# Nanobody variants against the photosystem I assembly protein BtpA

An arginine on a β-strand lay among the charged and nonpolar residues of the site examined on BtpA, a photosystem I assembly protein from Archaeoglobaceae. Single mutations in a nanobody (VHH) against this site were each compared with the working design, the best variant up to that point. All structures were modeled, so every effect on binding should be read as a prediction rather than a measurement.

Target sequence, possibly a single domain: MIIGVLHLKPLPGSPRYSDFNEVIEHAVRNAGKLEEGGVSAILVENYGDFPYLREVGKETVACMTAVIKEIQKEIHIPVGVNVLRNDAIASCAIAKAAGAEFIRVNQAAFPSAAPEGFLEPAAGTLARYMRMIDLKARVYADVNVKHAVHFAAIEDYLENIERTFADAVIVTGKKTGMAPDLAELKKIKEAVEIPVFAGSGINTSNIARFAEYADGFIVGSYFKAGDEIEVEKVEKLCRLARSLKR

Starting nanobody: EVKLVESGGGLVQPGGSLRLSCAASGGTFSLYEMGWYRQTPGKQRDLVADIWTNGRTNYGDSVKGRFTISRDNTKNTVYLQMNSLKPEDTAVYYCARAVELAGFSRPSYYGYWGQGTQVTVSS

Backbone model:
Amino acid sequence: MIIGVLHLKPLPGSPRYSDFNEVIEHAVRNAGKLEEGGVSAILVENYGDFPYLREVGKETVACMTAVIKEIQKEIHIPVGVNVLRNDAIASCAIAKAAGAEFIRVNQAAFPSAAPEGFLEPAAGTLARYMRMIDLKARVYADVNVKHAVHFAAIEDYLENIERTFADAVIVTGKKTGMAPDLAELKKIKEAVEIPVFAGSGINTSNIARFAEYADGFIVGSYFKAGDEIEVEKVEKLCRLARSLKR
Amino acid sequence: EVKLVESGGGLVQPGGSLRLSCAASGGTFSLYEMGWYRQTPGKQRDLVADIWTNGRTNYGDSVKGRFTISRDNTKNTVYLQMNSLKPEDTAVYYCARAVELAGFSRPSYYGYWGQGTQVTVSS
């Protein structure tokens, strides 16, 4: 399974916002390239909104929902939502309104310290909110999410993962563009009974090694040249991933 | 190869109960989402129930509260307990397994299907 990441241009209300029509056009075009290239699903992130808020405003929820609805007119594969940074409630609200099928949660259990401040564990509030709005989306939870200092040992996090209602865990490298540590990925795979995705730094040169322990991949920066998705890179990686079926 | 073998279909009166079973072989059963779909002639396959890798379940609106999906990973079997059956529950019931790990509740993401078993609820 390959999940392609769609990084949105700055949304209304963010520091670098310029033009909402450009946000939509870029999103629709690049979502189309990801689908054409053969990804299994698209994860939509408000990546251009840095520096991020831990709790976004109503404008972010409304505009991100509108963008996803426009994407869905042109693509037919599942869409997921991640509202950076760790705004799981906003992610759920968007997912319900747009009919998205999964969300990503950066901090499901235990707190961490990030550039955006103290990231509080989302699982308890998330579980109640999903029930309240009757949301049936999948929940993919990061383990040791990048760009944060974690207070809990990874073993304690993993022992509590079943209590988060996560449908899968995500393992990333320490920095954007870095692949995960293979030894750490193996350890996490052995410690959990749910699927494990590898994110960050995956390419055609390393995917075979990670596929021994990862059940799927979340791929963003590898597919890009500048600000645009390259269909040929998507096709190549997806074809290789299919040949590595377990 | 993945194989799915269904059993337990048949004729039942309104208000009755029936239990469908689906034995799976090939691959790692516990890592894959399993589902029951049903189809009447001339219509698309509709979700009846699915069971996700963490044990979470999802039901079609028309069966919620009456049907229960479950799995036994030691027997590689998924079940559908059907209670309070109605004539509109008459259909061919298909067991399905997801192609991808952490799949989605859509027929297009199920690549392995059983042969189907007929359930008939007659007045």

Numbering ran sequentially along each chain, without an antibody scheme. Initially, the binder's CDR1 met target Arg138, CDR2 lay against Lys136 to Arg138 and Asp167, and CDR3 covered a largely nonpolar surface including Met1, Pro78 and Phe197.

## 1. p.Phe104Glu

Binder Phe104, in CDR3, rested against target Met1, Ala41, Pro78, Glu101 and Phe102. With glutamate there, the design was expected to be a much weaker binder. It could not be placed reliably, perhaps because a carboxylate suited this mostly nonpolar patch poorly.

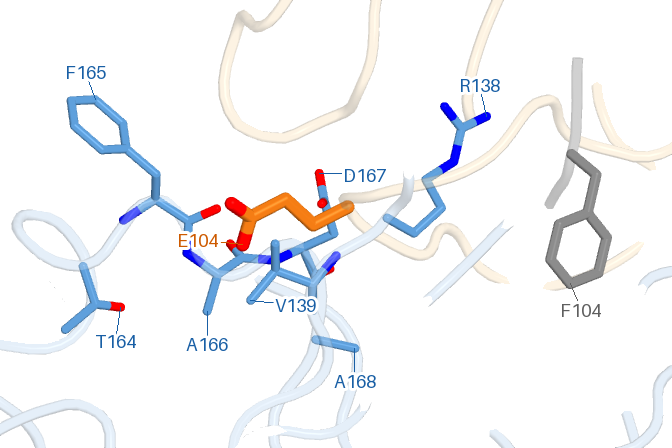
p.Phe104Glu overlaid on the earlier pose, with the old side chain gray, the new one orange and target residues, including Arg138, Phe165 and Asp167, blue. Throughout, dashed lines are the polar contacts of just the one model drawn; a bond that most other predictions lack is treated as absent in the text.

## 2. p.Arg106His

Arg106 of CDR3 formed a salt bridge with target Glu101 and a hydrogen bond to the His76 backbone. Histidine was expected to make a weaker binder. No dependable pose emerged, suggesting that the starting interface relied on the longer, charged side chain.

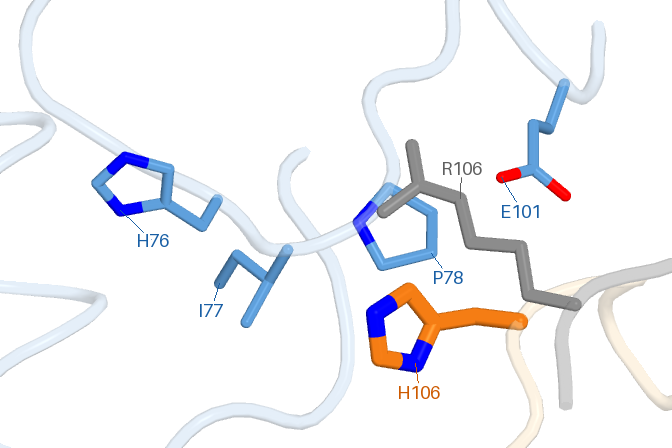
p.Arg106His beside target His76, Ile77, Pro78 and Glu101.

## 3. p.Asn54Ser

In CDR2, Asn54 hydrogen-bonded to target Asp167 and the Phe165 backbone. The serine variant was expected to be a much stronger binder and became the working design.

Ser54 touched both residues and bonded to Asp167 through its own backbone as well as its side chain. Binder Ser30 gained a bond to the target's Glu193 backbone and Leu31 reached Asp215, while Ala102 lost its Tyr140 bond and Phe197 contact. The smaller polar residue probably let CDR2 settle closer.

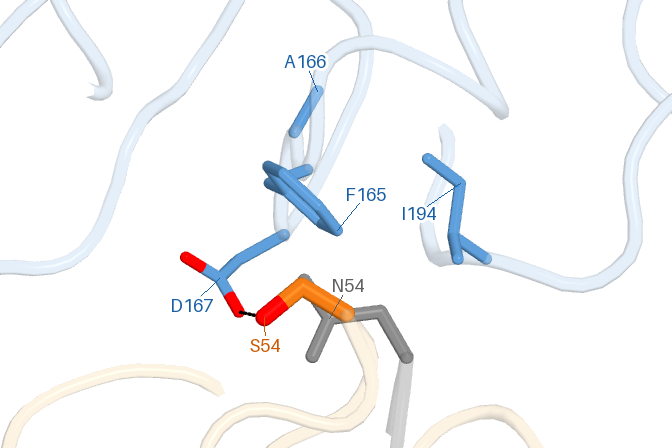
p.Asn54Ser with target Phe165, Ala166, Asp167 and Ile194.

## 4. p.Glu33Trp

Glu33 of CDR1 formed a salt bridge with target Arg138. A much weaker binder was expected with tryptophan in its place. The indole only grazed Arg138, so the likely cost was the loss of a well-placed charge pair.

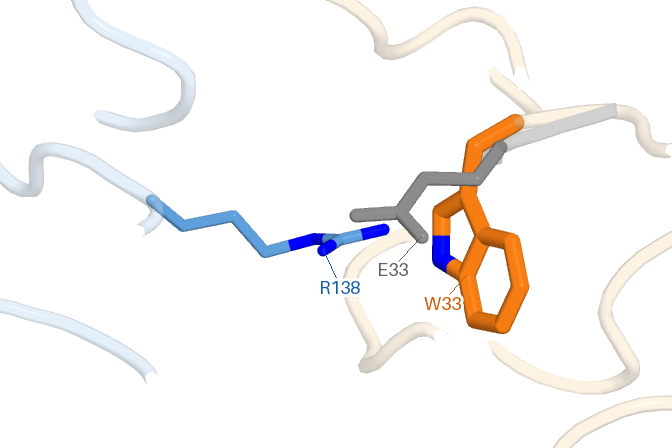
p.Glu33Trp facing target Arg138.

## 5. p.Glu100Pro

In the working design, CDR3 Glu100 paired with target Lys245. Proline left predicted binding essentially unchanged and was not kept. It leaned on target Met1, while binder Leu101 moved from Pro195 and Asp215 to Phe102, and Arg106 gained contact with Ile77. These gains and losses may have canceled.

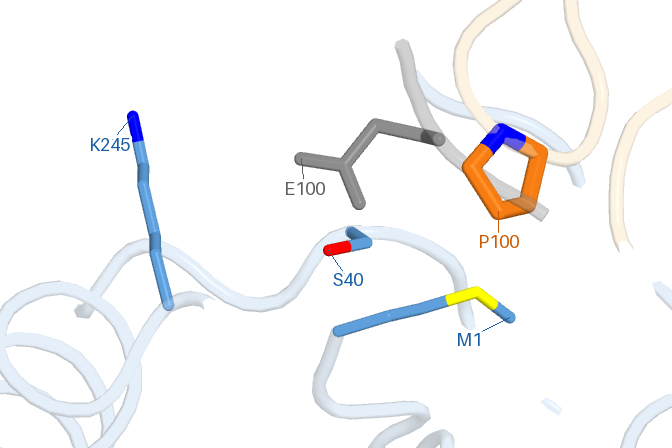
p.Glu100Pro near target Met1, Ser40 and Lys245.

## 6. p.Phe104Glu

With Ser54 present, binder Phe104 was modeled as only brushing target Arg138. This time the glutamate variant was expected to be a comparable binder, and the working design stood. Glu104 touched target Pro78 and made a backbone hydrogen bond to Arg138, although binder Arg106 lost its salt bridge. The contrast with design 1 suggested that the ring mattered only when seated in the nonpolar patch.

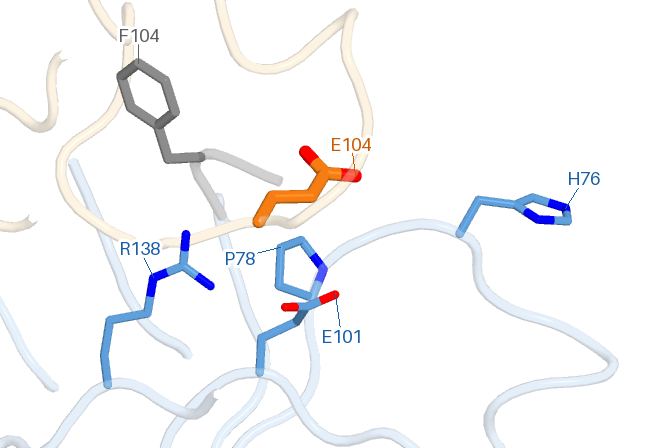
p.Phe104Glu among target His76, Pro78, Glu101 and Arg138.

## 7. p.Phe104Pro

The same Phe104, at the edge of target Arg138, was changed to proline. Neither a stronger nor a weaker binder was expected, so phenylalanine stayed. Pro104 lay against target Pro78 and Glu101, again consistent with a loosely engaged ring being replaceable.

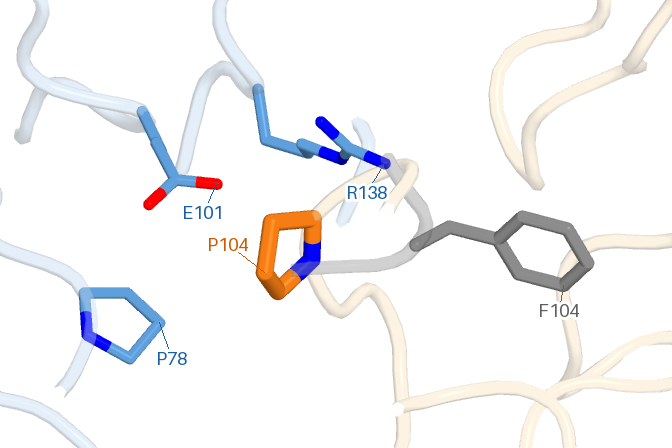
p.Phe104Pro with target Pro78, Glu101 and Arg138.

## 8. p.Ala102Leu

Ala102 of CDR3 made only marginal contact with target Tyr140. The leucine design was expected to bind about equally well and was set aside. Leu102 reached target Met1, Tyr140 and Phe197, but binder Ser30 and Leu31 let go of Glu193 and Asp215. Added nonpolar packing may have come at the expense of CDR1.

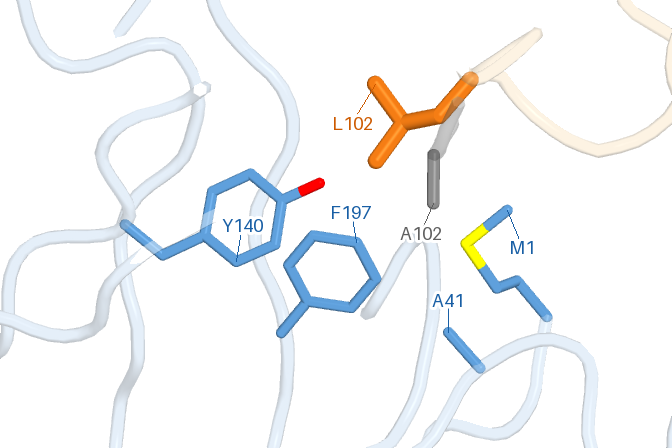
p.Ala102Leu beside target Met1, Ala41, Tyr140 and Phe197.

## 9. p.Tyr109Trp

Tyr109 of CDR3 leaned on target Pro78. Tryptophan made little difference to expected binding and was not adopted. It found no consistent partner on the target, implying that the original contact was dispensable or was offset by binder Ala102 engaging Tyr140 and Pro195.

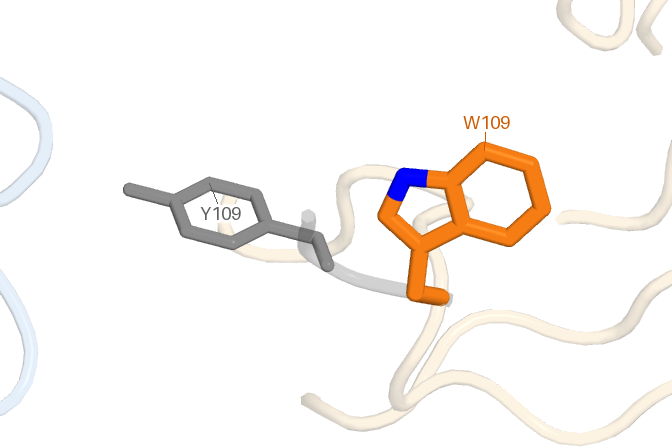
p.Tyr109Trp, with the earlier binder overlaid on the new pose and no target residue near enough to draw.

## 10. p.Asn58Tyr

Asn58 of CDR2 touched target Lys136. With tyrosine, a binder of similar strength was expected, and asparagine was retained. Tyr58 met the same lysine, which also gained a salt bridge from binder Asp50. Such contacts with a flexible side chain apparently added little.

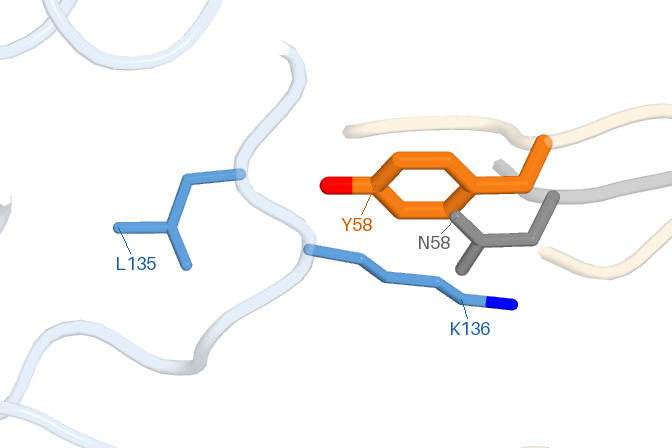
p.Asn58Tyr next to target Leu135 and Lys136.

## 11. p.Glu33Asp

Binder Glu33, the partner of target Arg138, was shortened by one methylene. The resulting design was expected to be a much weaker binder. Asp33 kept the salt bridge, but binder Ser54 lost its backbone bond to Asp167 and Tyr109 left Pro78. Charge alone seemed insufficient: reaching the arginine with a shorter side chain may have displaced the other loops.

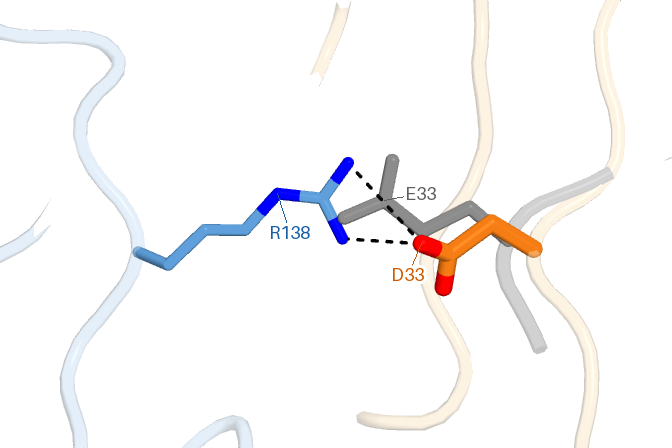
p.Glu33Asp opposite target Arg138.

## 12. p.Leu101Pro

Leu101 of CDR3 contacted target Met1, Pro195, Phe197 and Asp215. Proline was expected to give a stronger binder, and it joined Ser54 in the working design.

Pro101 touched only Asp215, while the neighboring Ala102 gained a backbone hydrogen bond to target Tyr140 and contact with Pro195. Because proline restricts backbone rotation, it may have held the loop in a shape suited to this surface, outweighing the lost packing.

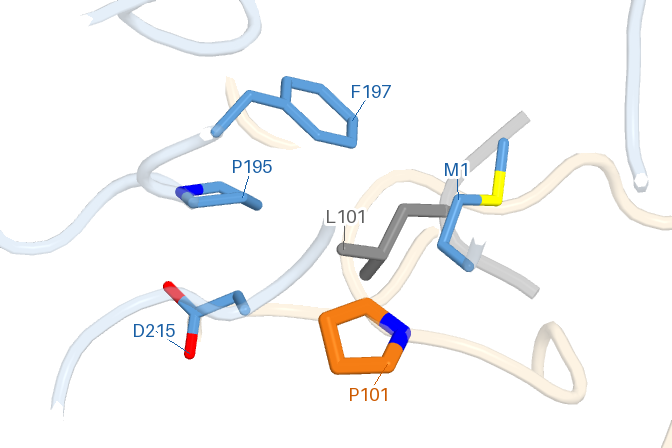
p.Leu101Pro among target Met1, Pro195, Phe197 and Asp215.

## 13. p.Arg106His

Binder Arg106 now bonded to the target's His76 backbone, rested on Pro78 and paired with Glu101. Here the histidine variant was expected to be an equivalent binder, and arginine remained. His106 preserved the first two contacts without the salt bridge. Compared with design 2, the two retained mutations may have made that charge pair less necessary.

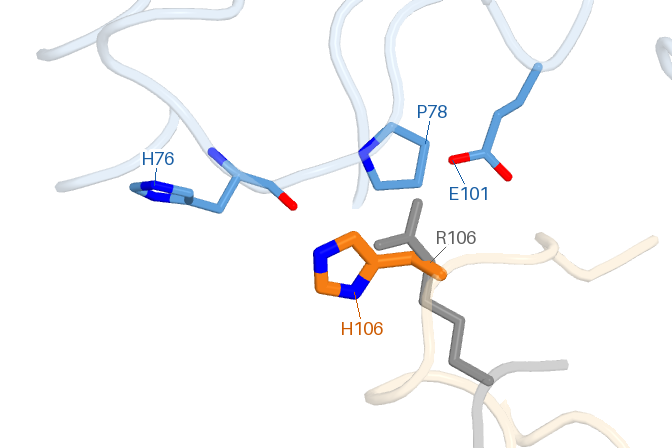
p.Arg106His near target His76, Pro78 and Glu101, with the earlier binder overlaid on the new pose.

## 14. p.Trp52Phe

Trp52 of CDR2 lay across target Lys136, Ala137, Arg138 and Asp167. Predicted binding held steady with phenylalanine, which was not carried forward. The smaller ring covered the same residues, suggesting that an aromatic face was enough.

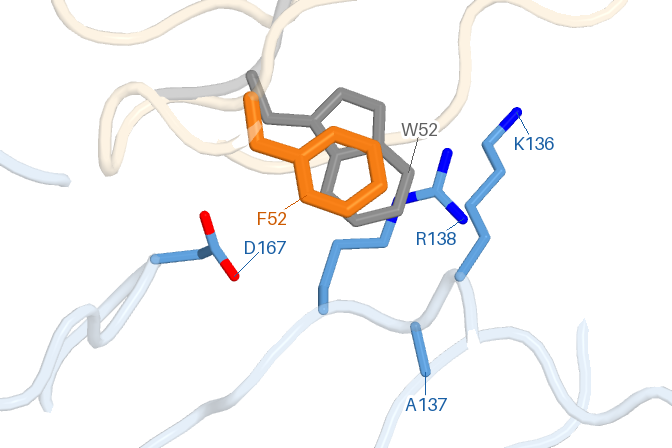
p.Trp52Phe against target Lys136, Ala137, Arg138 and Asp167.

## 15. p.Ser54Val

Binder Ser54 touched target Phe165 and hydrogen-bonded to Asp167. The valine design was expected to be a much weaker binder. Val54 still touched Asp167 but made no hydrogen bonds, and CDR1 lost its contacts with Glu193 and Asp215. A branched, nonpolar side chain probably crowded the site and left the carboxylate short of partners.

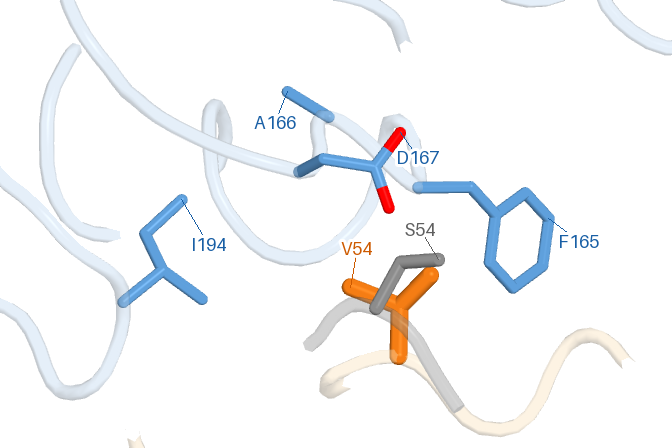
p.Ser54Val with target Phe165, Ala166, Asp167 and Ile194.

## 16. p.Trp52Asp

Aspartate replaced binder Trp52, which covered target Lys136 to Arg138 and Asp167. A much weaker binder was expected, and its position on the target was uncertain. Unlike phenylalanine, aspartate offered no broad packing surface, and it may also have repelled Asp167.

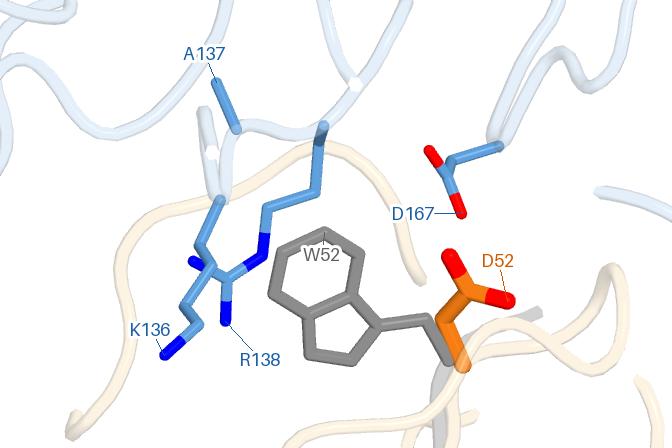
p.Trp52Asp overlaid on the earlier pose, beside target Lys136, Ala137, Arg138 and Asp167.

## The final design and the preferences of the site

The best design carried p.Asn54Ser/p.Leu101Pro and was expected to be a much stronger binder than the starting nanobody. Its interface was modeled with confidence.

Final sequence: EVKLVESGGGLVQPGGSLRLSCAASGGTFSLYEMGWYRQTPGKQRDLVADIWTSGRTNYGDSVKGRFTISRDNTKNTVYLQMNSLKPEDTAVYYCARAVEPAGFSRPSYYGYWGQGTQVTVSS

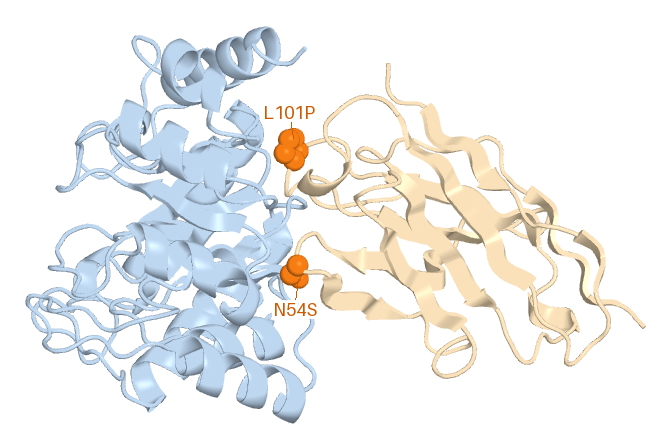
The final complex, with the target pale blue, the binder pale orange and the p.Asn54Ser/p.Leu101Pro side chains as orange spheres.

The predictions favored a precise fit around target Arg138 and Asp167. On the binder, this meant glutamate at position 33 to reach the arginine, an aromatic ring at 52 to span both residues, and a small hydrogen-bonding serine at 54. In CDR3, they favored proline at 101, with the adjacent backbone bonded to target Tyr140.

Binder positions 58, 100, 102 and 109 tolerated the mutations tried without benefit. Phe104 and Arg106 were sensitive in the starting design but tolerant in later ones; both engaged the target in the final model, so keeping them was the cautious choice. The predictions argued most clearly against a shorter acid or a bulky neutral residue at 33, an acid at 52, and a branched nonpolar side chain at 54.